Researcher: The target is a DUF4252 domain-containing protein from Prevotella: MRTLFISLALLAVSMVAKAQNVESIFEQFRNHENVELVDVPKELLAFGLKASGNKDAQKWVDKIDHLRVLSLEEATKATKKEFQKAVEAFNWKGYDEMIKVNSEGSKVRIMTQGTNEIIKRLVIYTVEDDECAFVVIDGNIAPKDIDGIIESATSK

The starting nanobody, numbered sequentially rather than by an antibody scheme, is: QLQLVESGGGLVQAGGSMRLSCAASRNINIFWMGWHRQAPGKQRELVAKIGFVQSEYADSVKGRFTISRDNTKNTVYLQMNSLKVEDTAVYYCAALRLFKGELYWGQGTQVTVSS

Modeller: All structures and binding outcomes here are predictions, with no experimental measurements behind them.

Researcher: Is p.Asn27Gln + p.Lys49Asn an upgrade over the starting baseline?

Modeller: No, it's predicted to be a sideways move and isn't kept. In CDR1, Gln27 hydrogen-bonds to target Ser103, while Asn49 in CDR2 finds no lasting partner. The baseline has no reliable binding geometry to compare with.

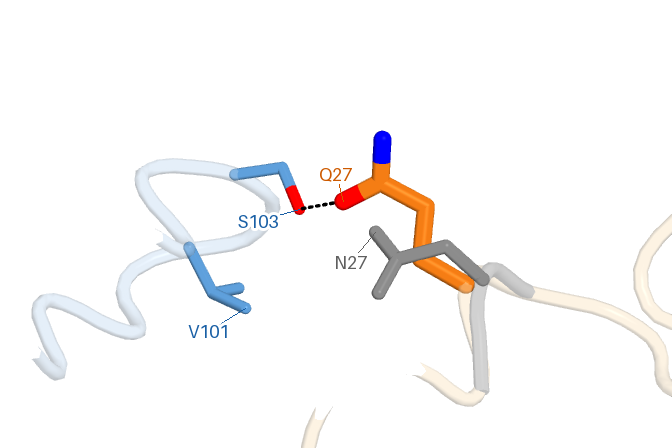
Edit p.Asn27Gln near target Val101 and Ser103, with the old binder overlaid on the new pose, the old side chain gray, the new orange and target residues blue. Only one of the repeated predictions is pictured each time, with dashes for its possible hydrogen bonds; a bond that most other predictions lack is treated as absent in the text.

Researcher: How does p.Val53Leu + p.Gln54Asn compare with the baseline?

Modeller: It probably matches it, so neither edit stays. Both CDR2 residues form backbone hydrogen bonds to target Asp147, and binder Leu53 rests against target Met98, Ile99, Ile146 and Asp147. These plausible contacts bring no evident advantage.

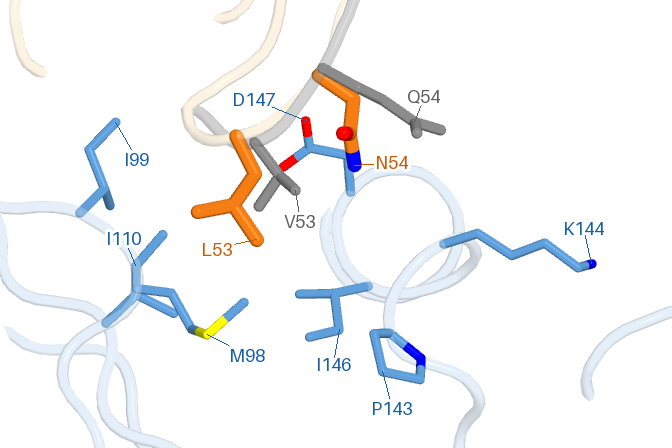
Edits p.Val53Leu + p.Gln54Asn near target Met98, Ile99, Ile146 and Asp147.

Researcher: Does the p.Asn29Pro variant lose affinity?

Modeller: No, it gains predicted affinity and becomes the baseline. Where the pose was uncertain, Pro29 in CDR1 now sits against target Val108, Glu128 and Glu131. Proline restricts the backbone and offers a small nonpolar ring, which may steady the loop against that valine.

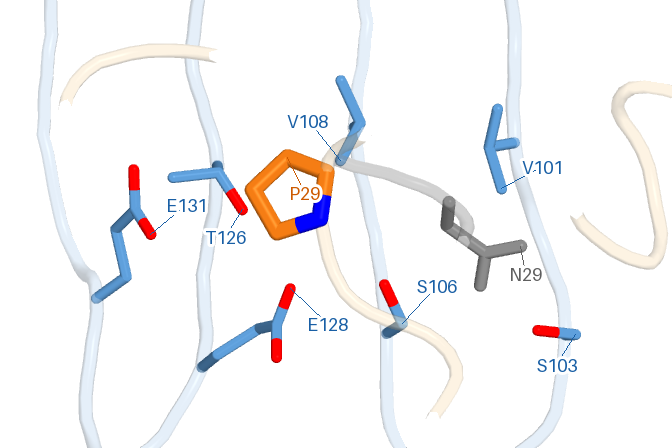
Edit p.Asn29Pro near target Val108, Glu128 and Glu131.

Researcher: Does p.Lys100Ala impair binding?

Modeller: No, predicted binding is left intact, and the baseline stands. Lys100 in CDR3 forms a salt bridge with target Glu73, bonds to the target's Asp130 backbone and touches its Glu131. Alanine offers only a backbone hydrogen bond to that Glu131, so the salt bridge seems dispensable.

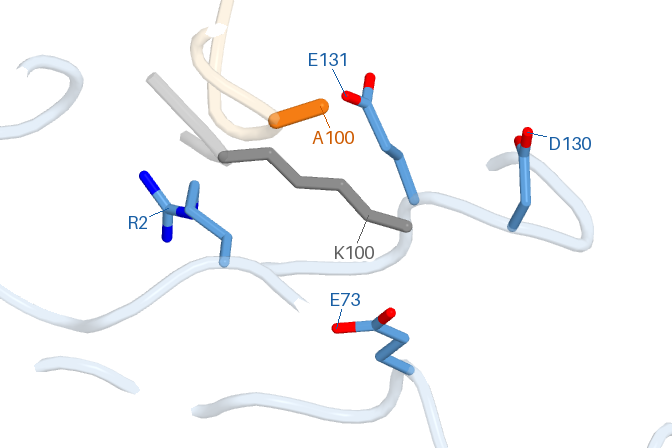
Edit p.Lys100Ala near target Glu73, Asp130 and Glu131.

Researcher: Is p.Ile28Val + p.Phe99Met an upgrade?

Modeller: Yes, it's a predicted upgrade, and both edits carry forward. CDR1 residue 28 only grazes the target either way. In CDR3, Met99 keeps phenylalanine's contacts with target Glu131, Ala133 and Val135, trades target Ile124, Tyr125 and Thr126 for Thr154, and adds a backbone hydrogen bond to that Glu131. A flexible chain may fit these strands better than a rigid ring, though the two edits' effects aren't separated.

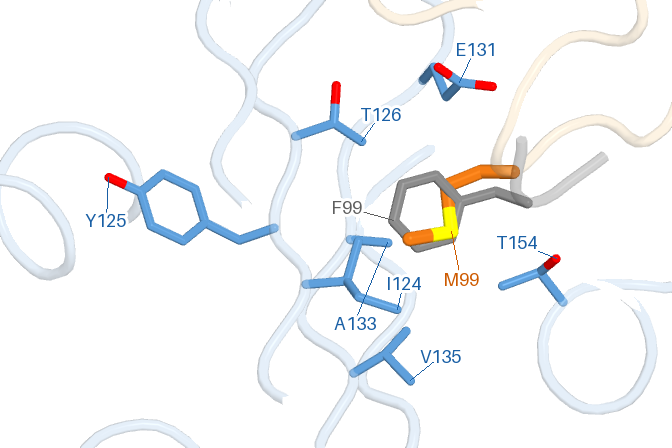
Edit p.Phe99Met near target Glu131, Ala133, Val135 and Thr154.

Researcher: How does p.Pro29Trp + p.Gln54Asn fare against the baseline?

Modeller: It probably underperforms by a wide margin and is dropped. Binder Pro29 lies against target Val108, and binder Gln54 touches and backbone-bonds to target Asp147, whereas the variant has no dependable pose. Replacing the helpful proline with a bulky ring is a plausible cause, but it isn't isolated.

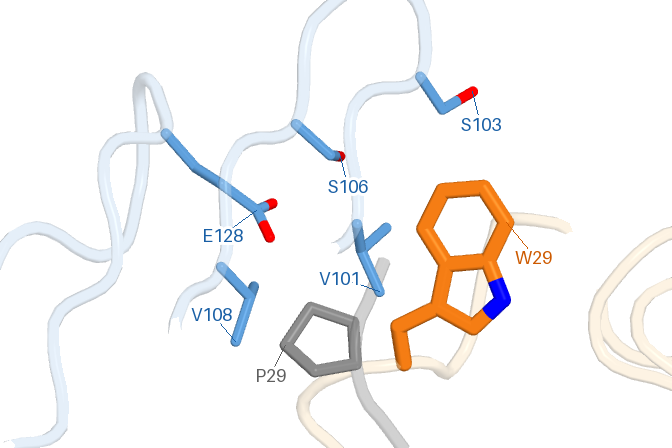
Edit p.Pro29Trp near target Val101, Ser106 and Val108.

Researcher: Does p.Phe31His + p.Gln54Asn lose affinity?

Modeller: No, it gains predicted affinity and becomes the baseline. In CDR1, His31 retains phenylalanine's packing against target Asp147, Ile150 and Glu151 and adds a hydrogen bond to that aspartate. Binder Asn54 keeps the backbone bond to target Asp147, adds a side-chain bond to it, and touches target Lys144, bonding to its backbone. Binder Leu96 also meets target Glu151, though two contacts elsewhere lapse. Compact hydrogen-bond donors seem to suit this helix's acidic face, but the credit belongs to the pair.

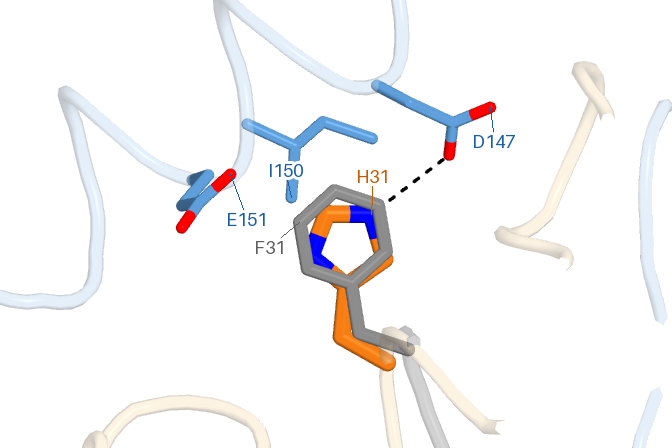
Edit p.Phe31His near target Asp147, Ile150 and Glu151.

Researcher: Does p.Gly51Pro + p.Leu96Trp impair binding?

Modeller: Yes, modelled binding is impaired, so neither stays. In CDR3, Trp96 touches target Glu151 as leucine does. In CDR2, Pro51 presses on target Asp147, which glycine only brushes. Binder Trp32 loses its packing on that aspartate and binder Asn54 its side-chain bond, which may outweigh a new salt bridge between binder Lys49 and target Glu151.

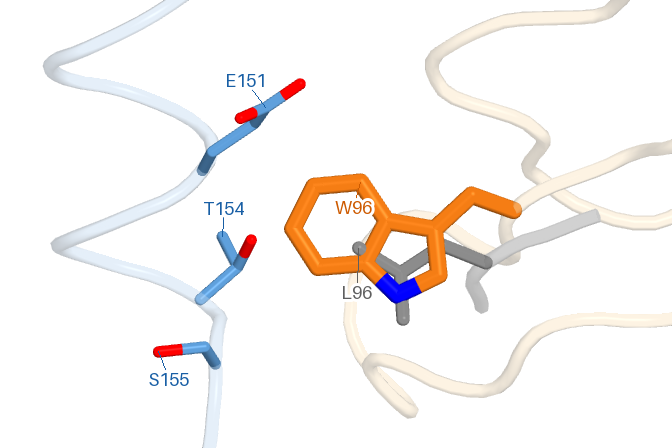
Edit p.Leu96Trp near target Glu151, Thr154 and Ser155.

Researcher: Is p.Val28Ile + p.His31Phe an upgrade?

Modeller: No, it's a predicted downgrade and is discarded. Binder Ile28 makes no persistent contact, where valine makes only faint ones. Binder Phe31 packs like histidine but cannot hydrogen-bond to target Asp147, and binder Arg26 loses its salt bridge with target Asp130. This supports a role for histidine's bond without isolating it.

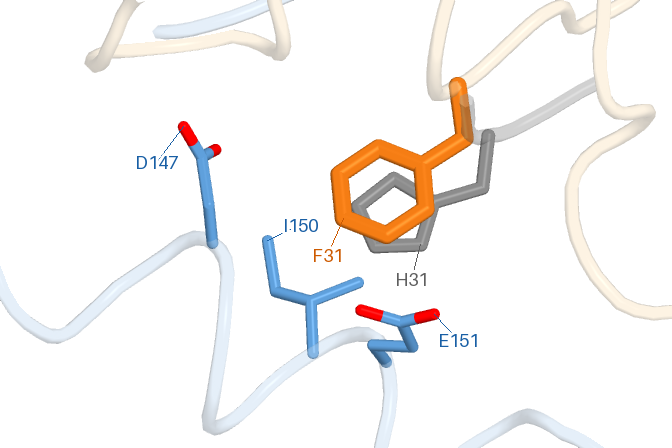
Edit p.His31Phe near target Asp147, Ile150 and Glu151.

Researcher: Evaluate p.His31Tyr + p.Leu98His against the baseline.

Modeller: It probably underperforms badly, so the baseline holds. The pose shifts, and binder residue 31 leaves the helix around target Asp147 to hydrogen-bond with target Thr126. In CDR3, His98 engages target Asp130 and Glu131, where leucine only skims the surface. Binder Val53 also loses target Ile146. The new contacts apparently cannot replace the hold on the helix.

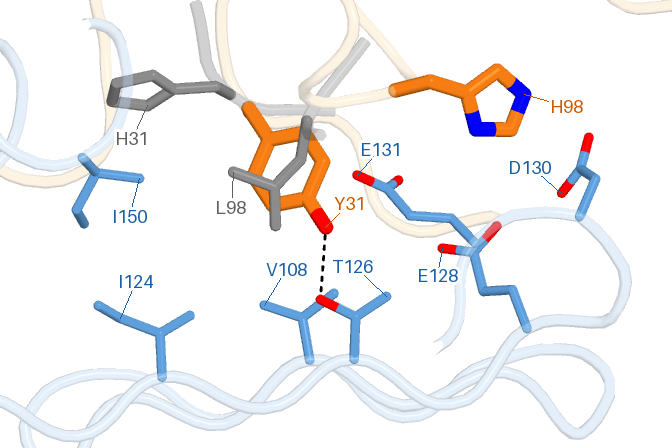
Edits p.His31Tyr + p.Leu98His near target Thr126, Asp130 and Glu131.

Researcher: Does p.Met99Leu + p.Lys100Ser lose affinity?

Modeller: No, predicted affinity is preserved, but the edits aren't adopted. Binder Leu99 keeps target Glu131 and Thr154 while exchanging target Ala133 and Val135 for Thr126. Binder Ser100 gives up lysine's salt bridge but takes over methionine's backbone bond to target Glu131. This part of CDR3 appears tolerant.

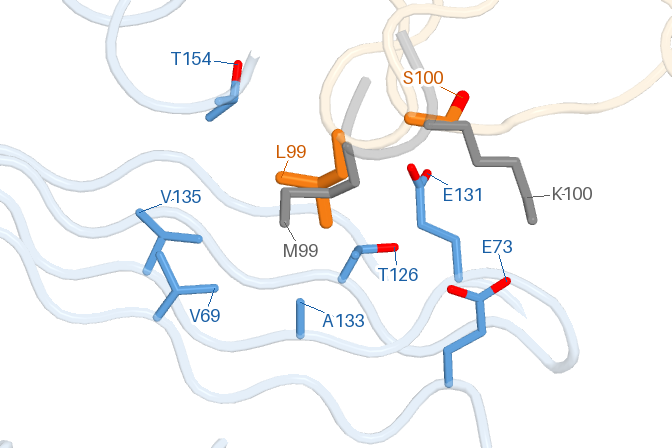
Edits p.Met99Leu + p.Lys100Ser near target Glu73, Thr126, Glu131 and Thr154.

Researcher: Does p.Val53Ile impair binding?

Modeller: No, binding is expected to stay about the same, and valine remains. Both residues nestle against target Met98 and Ile146 and backbone-bond to target Asp147. The extra methyl group finds no new partner.

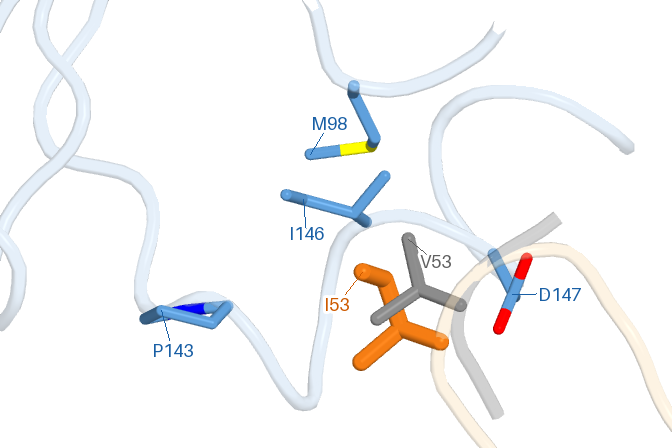
Edit p.Val53Ile near target Met98, Ile146 and Asp147.

Researcher: Is p.Gly51Lys + p.Asn54His an upgrade?

Modeller: No, it's a large predicted downgrade and isn't kept. Unlike glycine, binder Lys51 leans on target Asp147 and forms a salt bridge with target Glu151. Binder His54 keeps most of asparagine's contacts, but not the side-chain bond to that aspartate. Binder His31 and Trp32 lose their contacts with it too, suggesting crowding.

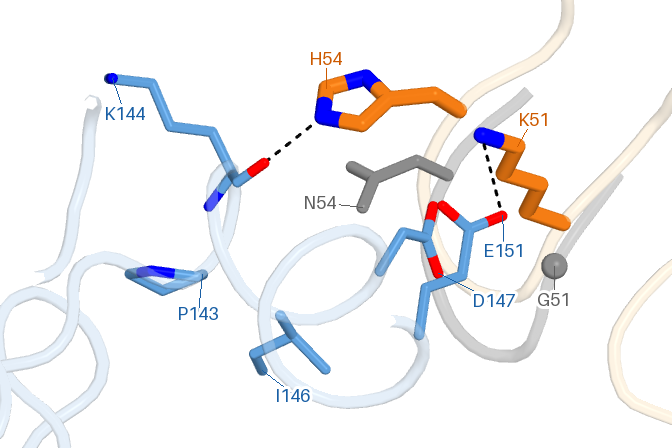
Edits p.Gly51Lys + p.Asn54His near target Lys144, Asp147 and Glu151.

Researcher: How does p.His31Val + p.Val53Asn compare with the baseline?

Modeller: It probably falls far short, and both edits are dropped. Binder Val31 still touches target Ile150 and Glu151 but loses target Asp147. Binder Asn53 bonds to the backbone of target Pro143 but abandons target Met98 and Ile146. Losing histidine's hydrogen bond, the hydrophobic packing or both could explain it.

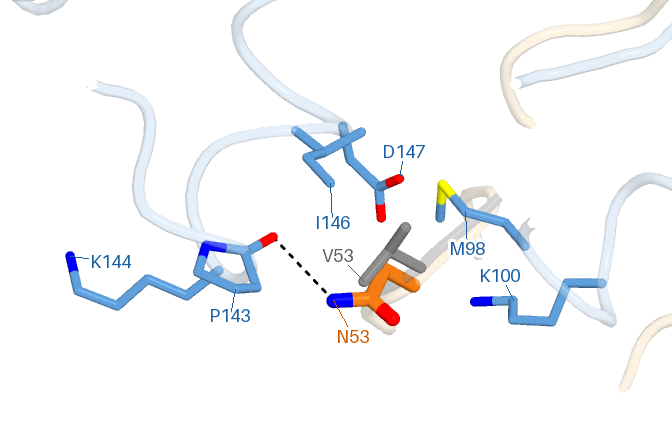
Edit p.Val53Asn near target Met98, Pro143, Ile146 and Asp147.

Researcher: Does p.Gly51Arg lose affinity?

Modeller: Yes, much predicted affinity is lost, so glycine stays. Arginine turns a glancing contact into salt bridges with target Asp147 and Glu151, but binder Trp32 loses both of those residues and binder Asn54 stops packing against target Lys144. Every variant replacing binder Gly51 separates that tryptophan from the aspartate, so glycine probably leaves room its neighbours need.

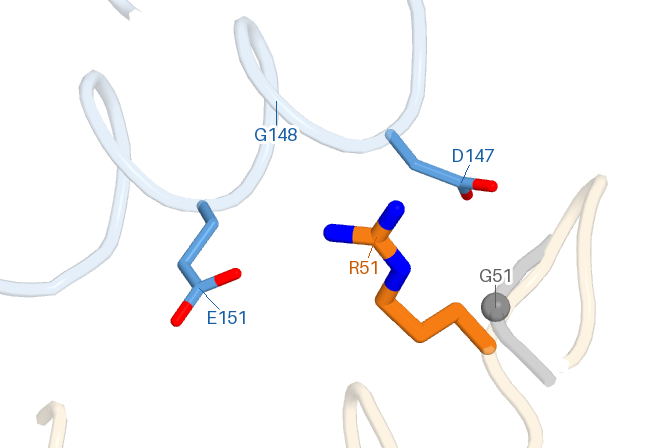
Edit p.Gly51Arg near target Asp147, Gly148 and Glu151.

Researcher: Which design is best overall?

Modeller: The one carrying p.Ile28Val + p.Asn29Pro + p.Phe31His + p.Gln54Asn + p.Phe99Met. It is predicted to bind far better than the start, with moderate confidence in its interface. Its sequence is: QLQLVESGGGLVQAGGSMRLSCAASRNVPIHWMGWHRQAPGKQRELVAKIGFVNSEYADSVKGRFTISRDNTKNTVYLQMNSLKVEDTAVYYCAALRLMKGELYWGQGTQVTVSS

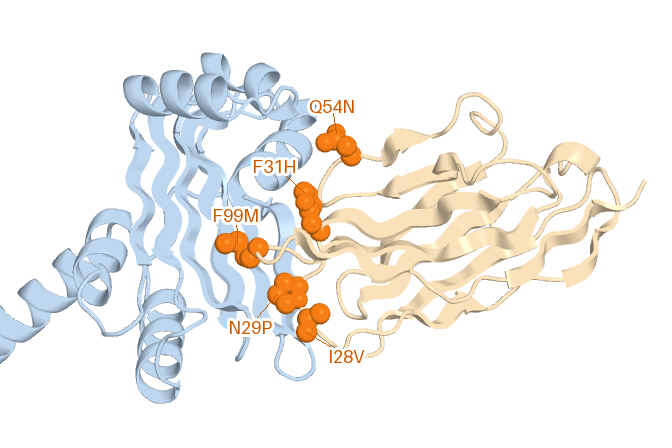
The final complex, with the target pale blue, the binder pale orange and side chains differing from the start as orange spheres.

Researcher: What does this target want from a binder?

Modeller: The predictions favor compact hydrogen-bond donors around target Asp147, supplied by binder His31 and Asn54, with binder Trp32 alongside and Gly51 leaving space. Nearby they favor nonpolar packing: binder Phe52 on target Ile99, Ile110 and Ile150, and valine or isoleucine at binder position 53 on target Met98 and Ile146. Binder Pro29, against target Val108, is the only gain traced to a single edit. Methionine or leucine appears to suit binder position 99, while position 100 need not be charged.

They disfavor filling binder position 51, even to gain salt bridges. On evidence from paired edits, they also argue against a bulky residue at binder position 29, a polar one at 53, and replacing His31 with phenylalanine, tyrosine or valine.